# Reading a minibinder interface, one variant at a time

The target was an SDR family NAD(P)-dependent oxidoreductase from Enterobacterales, possibly just one domain of it.

Target sequence: MILSAFSLEGKVAVVTGCDTGLGQGMALGLAQAGCDIVGINIVEPTETIEQVTALGRRFLSLTADLRKIDGIPELLDRAVAEFGHIDILVNNAGLIRR

Starting binder: QFLSPYFDPDNTAYLRIRLERDGETTPIDIIIPHPPNEDAEEVYEIEKEIAMIVFRGIIDFLPKDSDGPATLYMEFEDPDDDDFFFLEYTIN

Folding the sequences together gives this model.
């Protein structure tokens, strides 16, 4: 598991493109360290949701077309409304490009 | 970056992981806002720990039957000297 005493419990991480692959791995790593997760994906990340909640962490799933960046501030506002804060943003370049 | 207007650039860390596979490089950005006037050494250690957690998540969840070897790179400055912390891990 985690080799250090470092914990992210109480932190909120926004991860774009976490339905599969690299983003999924990053979201699960952060959840294992204690983060609640906000996922921003074009499809619902069913597997990632199941694994994050199995770790005892919350998952807020936001579905968005990330090619339309005008909506990103509103998505972050929704995350803050749900959790009160955001502490980490992982921008997986495959889904946020411009 | 389009997210910069929503984070205070003087109090936000931008870390970049680079994934290289088959001559292509994919950047992954980690953005960590922090309170103003935070101790720079403490901020650096927190950022390093978050980066290592993210890096481990990538390693643990990458497909093992990929199209060939992939290399992950990460570097960031140590604020207490002129060195960089550099990670390199090759995935088969």
């Amino acid at each position: 598991m985690i080799l250090s005493a470092f914990s992210l419990e109480g932190k909120v991480a926004v991860v774009t493109g976490c339905d599969t692959g690299l983003g999924q791995g990053m979201a699960l790593g952060l959840a294992q360290a204690g983060c609640d997760i906000v996922g921003i994906n074009i499809v619902e990340p069913t597997e990632t949701i199941e694994q994050v909640t199995a770790l005892g962490r919350r998952f807020l799933s936001l579905t968005a077309d990330l090619r339309k960046i005008d909506g990103i501030p509103e998505l972050l506002d929704r995350a803050v409304a749900e959790f009160g804060h955001i502490d980490i943003l992982v921008n997986n370049a495959g889904l946020i490009r411009r | 970056q389009f997210l910069s207007p929503y984070f205070d650039p003087d109090n936000t860390a931008y870390l970049r992981i680079r994934l290289e596979r088959d001559g292509e490089t994919t950047p992954i950005d980690i953005i960590i806002p922090h309170p103003p006037n935070e101790d720079a050494e403490e901020v650096y250690e927190i950022e390093k720990e978050i980066a290592m957690i993210v890096f481990r998540g990538i390693i643990d969840f990458l497909p093992k039957d990929s199209d060939g070897p992939a290399t992950l790179y990460m570097e960031f400055e140590d604020p207490d000297d002129d060195d960089f912390f550099f990670l390199e891990y090759t995935i088969n």

All structures and binding changes here were computed by a model, not measured.

## 1. Pro27→Ser + Ile30→Lys + Ile58→Phe

In this binder, Pro27→Ser + Ile30→Lys + Ile58→Phe sharply reduced predicted binding, and the model could not place the variant reliably. On the binder's second strand, Pro27 had made no lasting contact and Ile30 had grazed target Ile88, Leu89 and Val90, while Ile58 in the helix had rested on target Met26. A charge beside greasy residues or a bulky ring against Met26 could each have been responsible.

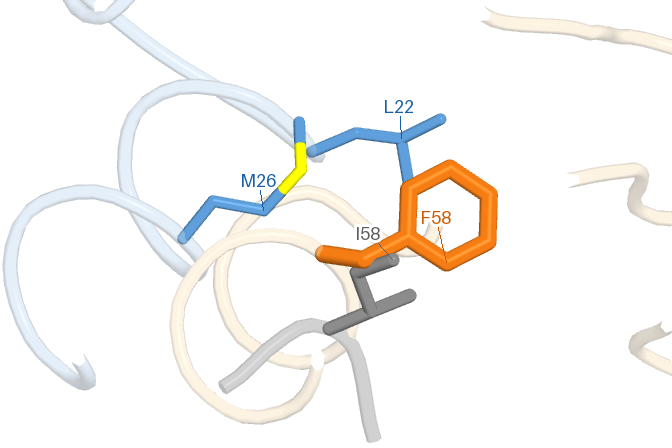
Ile58→Phe overlaid on the earlier pose near target Leu22 and Met26, with the old side chain gray, the new one orange and target residues blue. These views use one predicted model apiece and draw its polar contacts as dashes; the text counts only contacts that most of the models share.

## 2. Ile32→Val + Ile58→His + Leu62→Val

The thing to know about Ile32→Val + Ile58→His + Leu62→Val is that it greatly weakened the modelled interaction, leaving no dependable pose. The binder's strand residue Ile32 had only brushed target Asp87, but its helix residues Ile58 and Leu62 had covered target Met26 and Leu22. A polar ring and a shorter side chain may have covered that hydrophobic patch poorly.

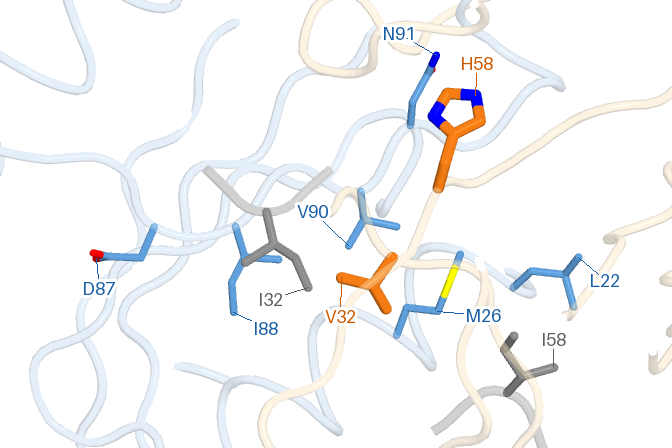
Ile58→His and Ile32→Val overlaid on the earlier pose, with target Leu22, Met26, Asp87 and Ile88.

## 3. Gln1→Asn

The Gln1→Asn variant's predicted affinity was higher than that of the starting design, making it the best design so far. Neither amide held a steady target contact from the binder's N-terminus. Binder Ile58 did gain packing against target Leu22, but the contacts did not show how this substitution helped.

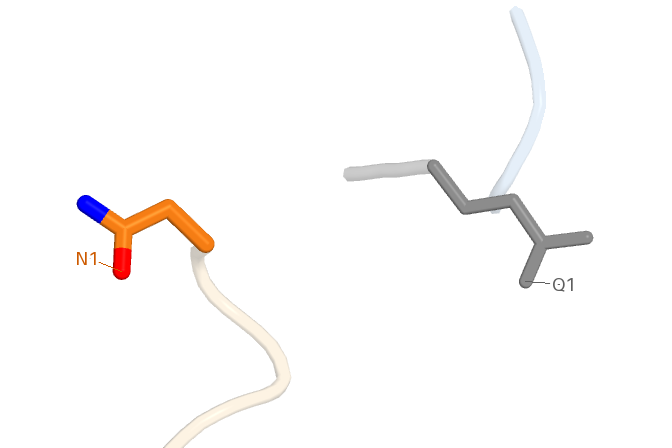
Gln1→Asn, with the old binder overlaid on the new pose and no target residue near enough to draw.

## 4. Glu49→Arg

With Glu49→Arg, the best design so far was roughly matched in predicted binding, and it stayed in place. Both side chains lay against target Phe6 from the binder's helix, and arginine added a hydrogen bond to the backbone of target Ala5. Lost packing, between binder Phe2 and target Ile96 and between binder Ile46 and target Phe6, may have offset that gain.

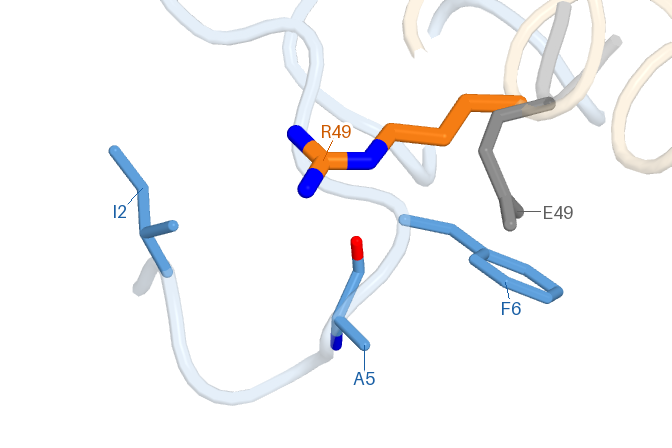
Glu49→Arg beside target Ile2, Ala5 and Phe6.

## 5. Val54→Pro + Gly57→Ala

In silico, Val54→Pro + Gly57→Ala lowered affinity severely, and no convincing complex emerged. In the binder's helix, Val54 had sat against target Met26 and Leu30, while Gly57 had scarcely reached target Gly25 and Met26. Proline lacks the backbone NH that a helix needs, which made it the likelier culprit.

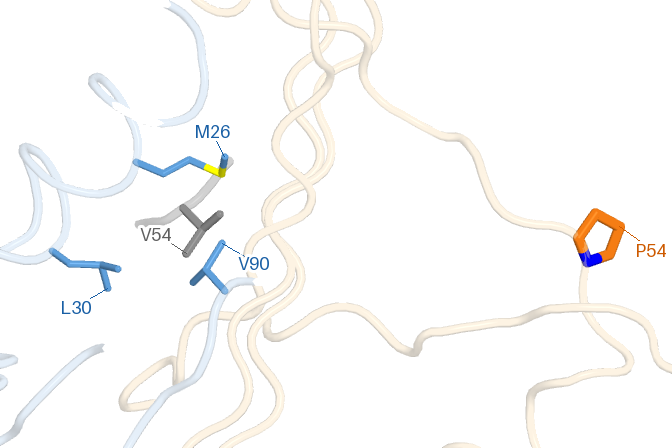
Val54→Pro overlaid on the earlier pose, with target Met26, Leu30 and Val90.

## 6. Asp29→Glu + Gly57→Ala + Phe61→Arg

Asp29→Glu + Gly57→Ala + Phe61→Arg boosted predicted binding, and this variant became the best design so far. Binder Glu29 kept the backbone hydrogen bond to target Asn91. In the binder's helix, the new methyl of Ala57 settled against target Gly25 and Met26. Arg61 gave up the ring's contact with target Leu28 but still lay along target Gln24 and Gly25, now hydrogen-bonding to Gln24.

Arginine can pack with its stem and bond with its tip, which may have suited this partly polar surface, though no substitution could be credited alone. The gain came despite binder residues 46, 49 and 53 losing touch with target Phe6.

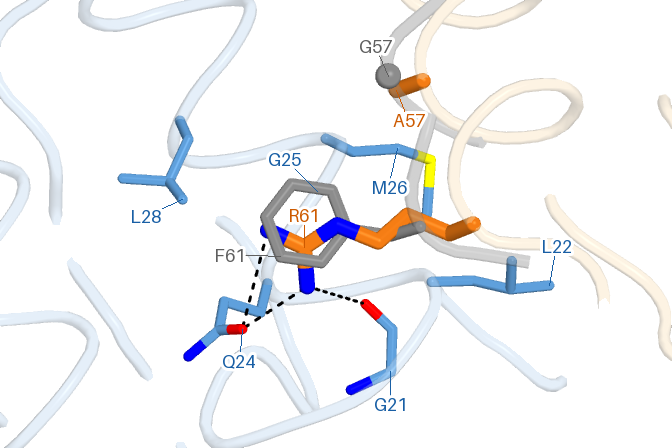
Phe61→Arg and Gly57→Ala with target Gln24, Gly25, Met26 and Leu28.

## 7. Ile28→Val

Ile28→Val weakened the predicted interaction with the target and was dropped. From the binder's second strand, valine still reached target Met26 and also touched target Asn92. Being one carbon smaller, it perhaps filled the space beside Met26 less well, although no lost contact confirmed this.

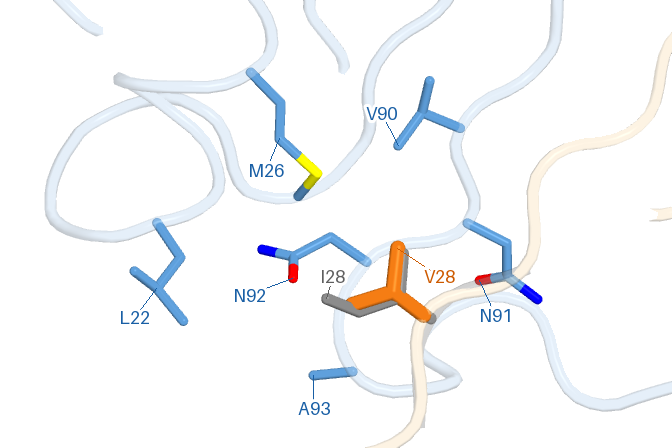
Ile28→Val among target Leu22, Met26, Val90 and Asn92.

## 8. Ile31→Asn

The Ile31→Asn variant's computed affinity was about the same as that of the best design so far, so it was not adopted. On the binder's second strand, asparagine preserved both the backbone hydrogen bond and the packing with target Leu89, and added a hydrogen bond to target Arg98. A polar side chain thus seemed acceptable between a leucine and an arginine.

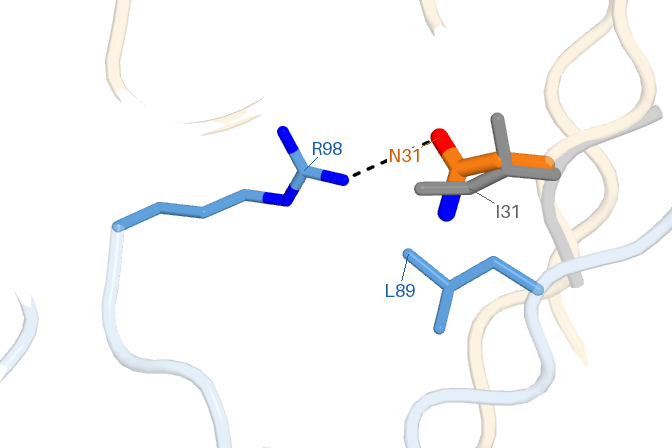
Ile31→Asn with target Leu89 and Arg98.

## 9. Phe7→His + Pro27→Ile

Against Phe7→His + Pro27→Ile, the best design so far remained the stronger predicted binder. Phe7, in the binder's N-terminal loop, had lain on target Ile86 and Leu89, whereas the more polar histidine found no stable contact. By this stage binder Pro27 had been packing against target Ala93 and making backbone hydrogen bonds with Ala93 and Gly94; isoleucine merely grazed target Asn91. Either loss could have explained the decline.

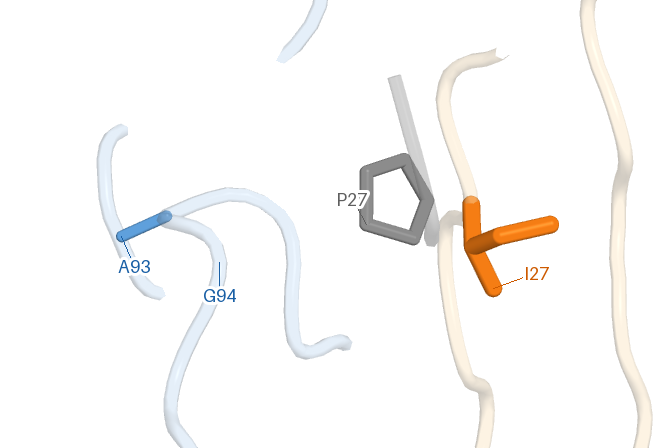
Pro27→Ile near target Ala93 and Gly94.

## 10. Phe2→Pro + Glu49→Arg

In silico, Phe2→Pro + Glu49→Arg raised affinity, and both substitutions were carried forward. In the binder's N-terminal loop, proline traded the ring's packing on target Ile72 and Ile96 for glancing contacts. In the helix, Glu49 had been touching target Ile2 and Ser7 and hydrogen-bonding to Ser7; Arg49 bonded to the Ser7 backbone and lay against Ser7 and Leu8.

Elsewhere, binder Tyr14 met target Arg98, and binder Glu29 gained a further hydrogen bond to target Asn91. Glu49→Arg alone had been neutral in an earlier design, so the benefit may have come from the proline, the pairing or the changed background.

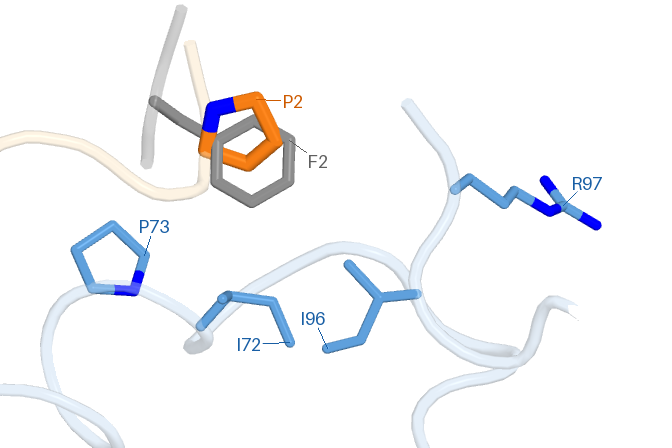
Phe2→Pro with target Ile72, Pro73, Ile96 and Arg97.

## 11. Glu29→Asp + Pro33→Leu

In this binder, Glu29→Asp + Pro33→Leu reduced predicted binding and was set aside. On the binder's second strand, Asp29 kept the backbone pairing with target Asn91 but lost glutamate's additional hydrogen bond to it and the salt bridge with target Arg98. Leu33 stayed against target Asp87 and added a backbone hydrogen bond. Aspartate probably had the charge but not the reach, though the leucine may also have contributed.

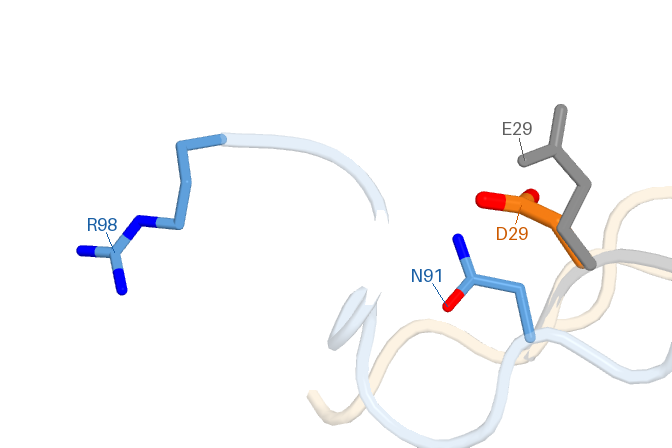
Glu29→Asp with target Asn91 and Arg98.

## 12. Val54→Trp + Arg61→Gln

Val54→Trp + Arg61→Gln drastically weakened the modelled interaction, and the variant had no trustworthy pose. Both positions lay in the binder's helix. Tryptophan may have been too large for valine's place against target Met26 and Leu30. Glutamine, shorter than arginine, might also have been unable to keep the hydrogen bonds to target Gln24 and the Gly21 backbone.

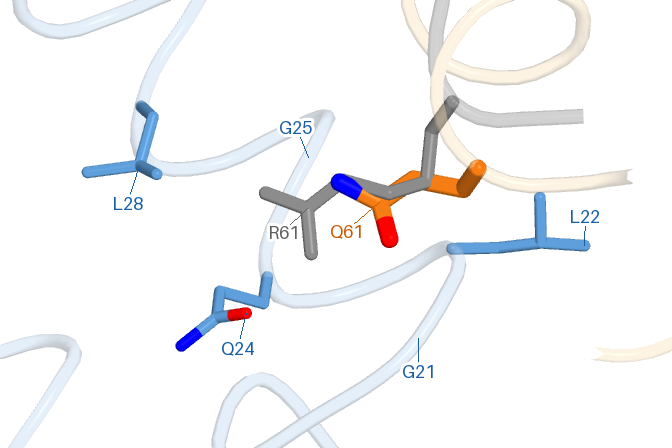
Arg61→Gln with target Gly21, Gln24 and Gly25.

## 13. Ile31→Gly

The Ile31→Gly variant's predicted affinity was lower than that of the best design so far, so isoleucine stayed. The binder's strand kept its backbone hydrogen bond to target Leu89 but lost the side-chain packing there. Asparagine had retained that packing at no evident cost, suggesting that the position needed a side chain, though not necessarily a hydrophobic one. Glycine's flexibility may also have loosened the strand.

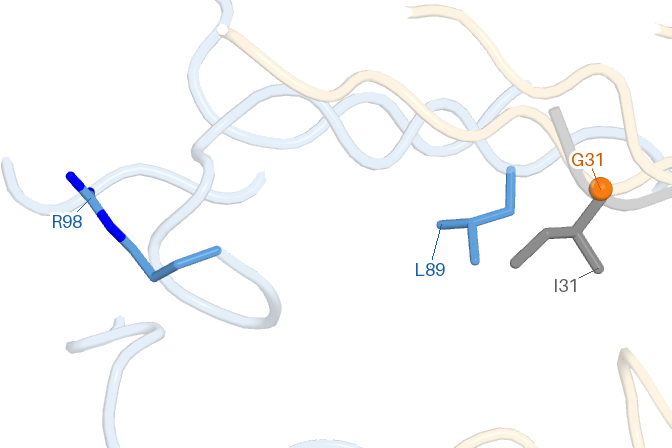
Ile31→Gly with target Leu89 and Arg98.

## 14. Tyr6→Gln + Pro33→Leu + Glu77→Ser

Tyr6→Gln + Pro33→Leu + Glu77→Ser fell short of the best design so far in predicted binding. Tyr6, in the binder's N-terminal loop, had covered target Leu76, Asp77 and Val80 and hydrogen-bonded to Asp77; glutamine only skimmed target Ile86. Binder Leu33 again paired with the backbone of target Asp87, and binder position 77, on the third strand, had no steady contact either way. Neighbouring binder residues Leu3 and Phe7 also lost packing, so a loosened loop was a plausible cause.

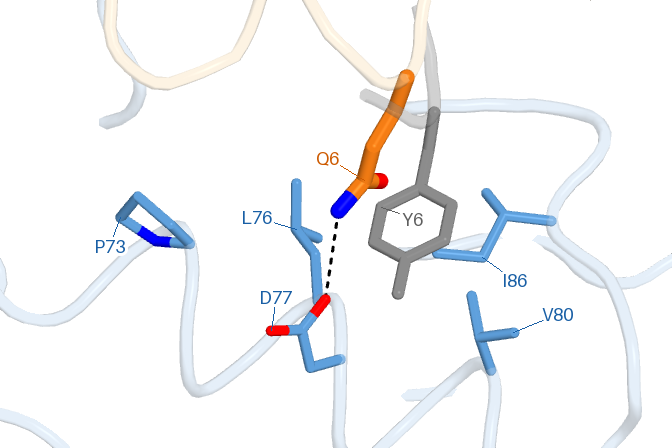
Tyr6→Gln with target Leu76, Asp77, Val80 and Ile86.

## 15. Tyr14→Phe + Pro27→Tyr + Arg61→Leu

In silico, Tyr14→Phe + Pro27→Tyr + Arg61→Leu lowered affinity, and none of these was retained. On the binder's first strand, Phe14 still lay against target Arg98. Binder Tyr27 kept a backbone hydrogen bond to target Ala93 but lost the packing there and the bond to Gly94. Binder Leu61 touched target Gly21 and Leu22 but could not replace arginine's hydrogen bonds. The cost therefore seemed to lie at position 27, position 61 or both.

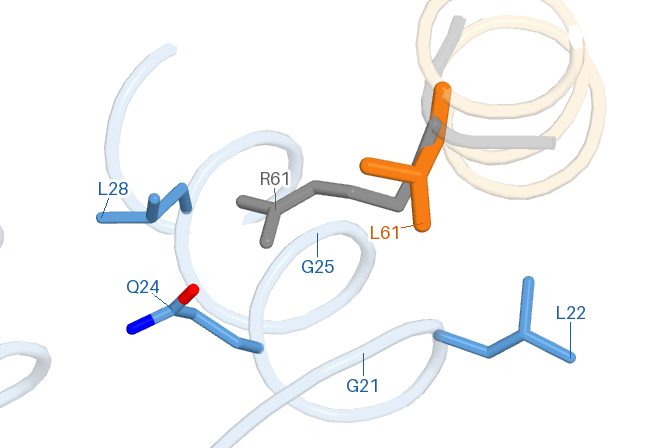
Arg61→Leu with target Gly21, Leu22, Gln24 and Gly25.

## 16. Ser4→Val + Tyr6→Gln + Ile58→Leu

Ser4→Val + Tyr6→Gln + Ile58→Leu left predicted binding essentially unaltered and was not carried forward. In the binder's loop, Val4 reached target Leu76 and Leu89, which serine had not done and which binder Phe7 now left. This time Gln6 lay against target Pro73 and Leu76 and hydrogen-bonded to the Pro73 backbone. Valine may thus have compensated for the missing tyrosine. In the helix, binder Leu58 kept isoleucine's contacts with target Leu22 and Met26.

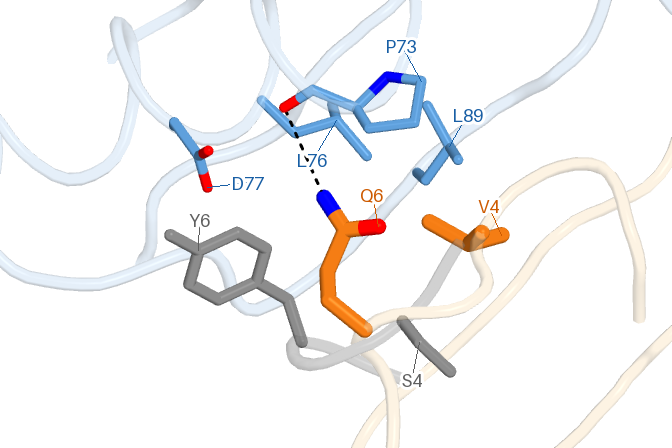
Tyr6→Gln and Ser4→Val, with the old binder overlaid on the new pose, near target Pro73, Leu76, Asp77 and Leu89.

## 17. Phe7→Gln + Glu29→Lys + Ile53→Lys

The thing to know about Phe7→Gln + Glu29→Lys + Ile53→Lys is that it weakened the predicted interaction enormously, with the docking left uncertain. Each substitution was a plausible cause. Binder Gln7 removed the ring lying on target Leu76, Ile86 and Leu89. Binder Lys29 put a positive charge where glutamate had paired with target Arg98. Binder Lys53 brought another to the helix position facing hydrophobic target Leu8, Leu30 and Ala33.

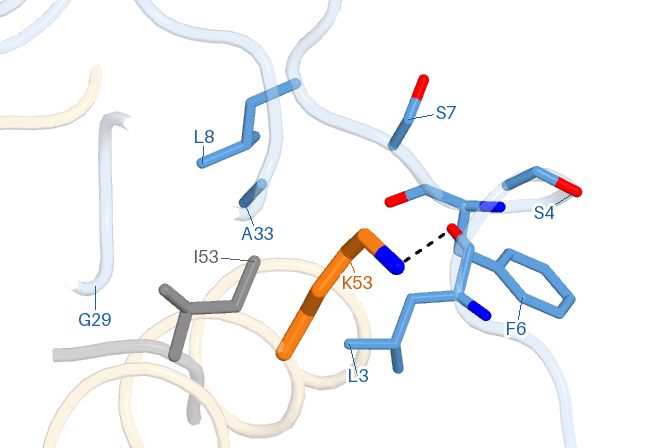
Ile53→Lys with target Phe6, Leu8, Gly29 and Ala33.

## 18. Phe7→Arg + Pro27→Met + Arg49→Lys

The Phe7→Arg + Pro27→Met + Arg49→Lys variant's predicted affinity was far below that of the best design so far. Binder Arg7 held no steady contact with the hydrophobic patch, and binder Met27 lost proline's hold on target Ala93 and Gly94. Binder Lys49 bonded to the backbone of target Ala5 instead of Ser7 and no longer packed on Ser7 or Leu8. The losses at positions 7 and 27 echoed variant 9, but their shares could not be separated.

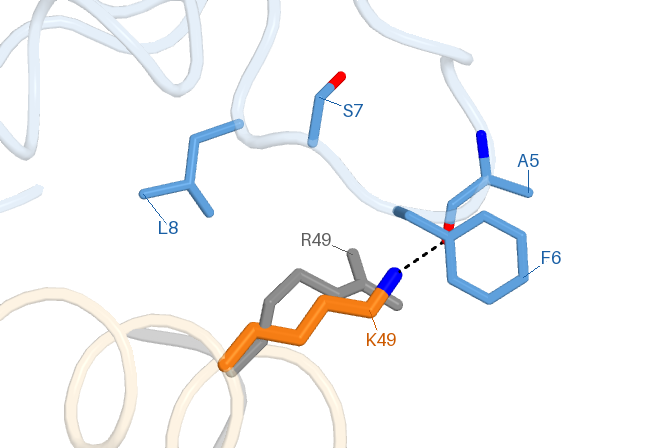
Arg49→Lys with target Ala5, Phe6, Ser7 and Leu8.

## 19. Ile53→Leu

With Ile53→Leu, the best design so far was about equalled in predicted binding, and isoleucine was kept. From the binder's helix, leucine still touched target Leu30 but exchanged Leu8 and Ala33 for Phe6, while binder Arg49 and Val54 lost some contacts. This hydrophobic surface apparently accepted either aliphatic shape.

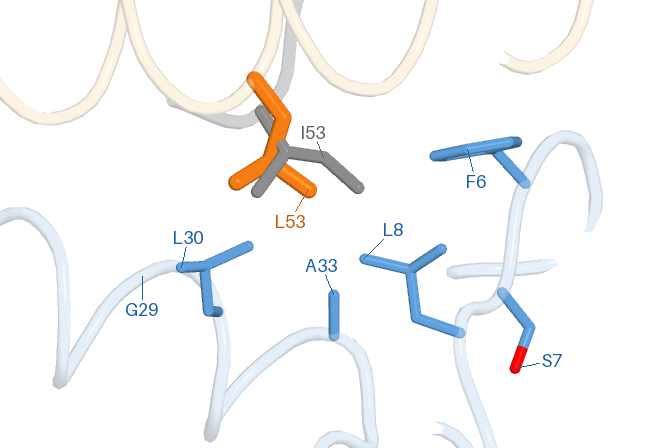
Ile53→Leu with target Phe6, Leu8, Leu30 and Ala33.

## What the predictions favor for this target

The best design overall was variant 10, which carried Gln1→Asn + Phe2→Pro + Asp29→Glu + Glu49→Arg + Gly57→Ala + Phe61→Arg. It was predicted to bind far better than the starting design, with a confidently modelled interface.

Final binder: NPLSPYFDPDNTAYLRIRLERDGETTPIEIIIPHPPNEDAEEVYEIEKRIAMIVFRAIIDRLPKDSDGPATLYMEFEDPDDDDFFFLEYTIN

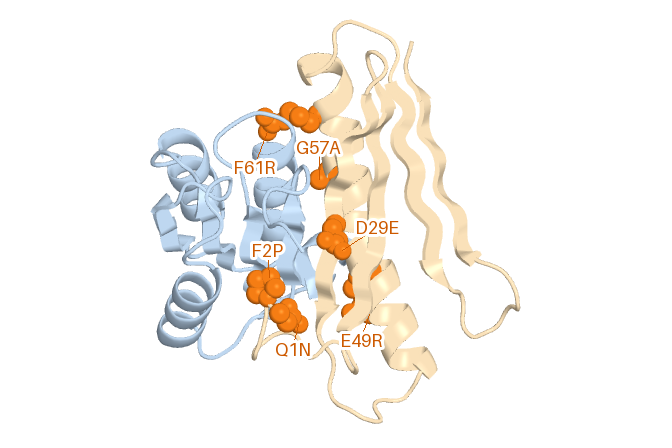
The final complex, with the target pale blue, the binder pale orange and side chains that differ from the start as orange spheres.

The predictions favored a binder strand paired with the target's backbone at Leu89 and Asn91. Along it, they preferred Pro27 beside target Ala93 and Gly94, isoleucine over valine at 28 against target Met26, and glutamate at 29, long enough to reach target Arg98. Position 31 accepted isoleucine or asparagine against target Leu89, but not glycine.

On the binder's helix, they favored aliphatic side chains at 50, 53, 54, 58 and 62, covering target Leu8, Leu22, Met26, Leu30, Ala33 and Ile88, with leucine tolerated at 53 and 58. The best design also had a small alanine at 57, and arginines at 49 and 61 that both packed and hydrogen-bonded near target Ser7 and Gln24. In the binder's loop, Phe7 covered target Leu76, Ile86 and Leu89, while Tyr6, which seemed more replaceable, bonded to target Asp77.

The predictions argued against polar or charged residues at binder position 7, replacing Pro27, a positive charge at 29 or 53, and proline or large rings at 54 and 58. Those warnings all came from variants with several substitutions, so they were less certain than the lessons from single substitutions at 28 and 31.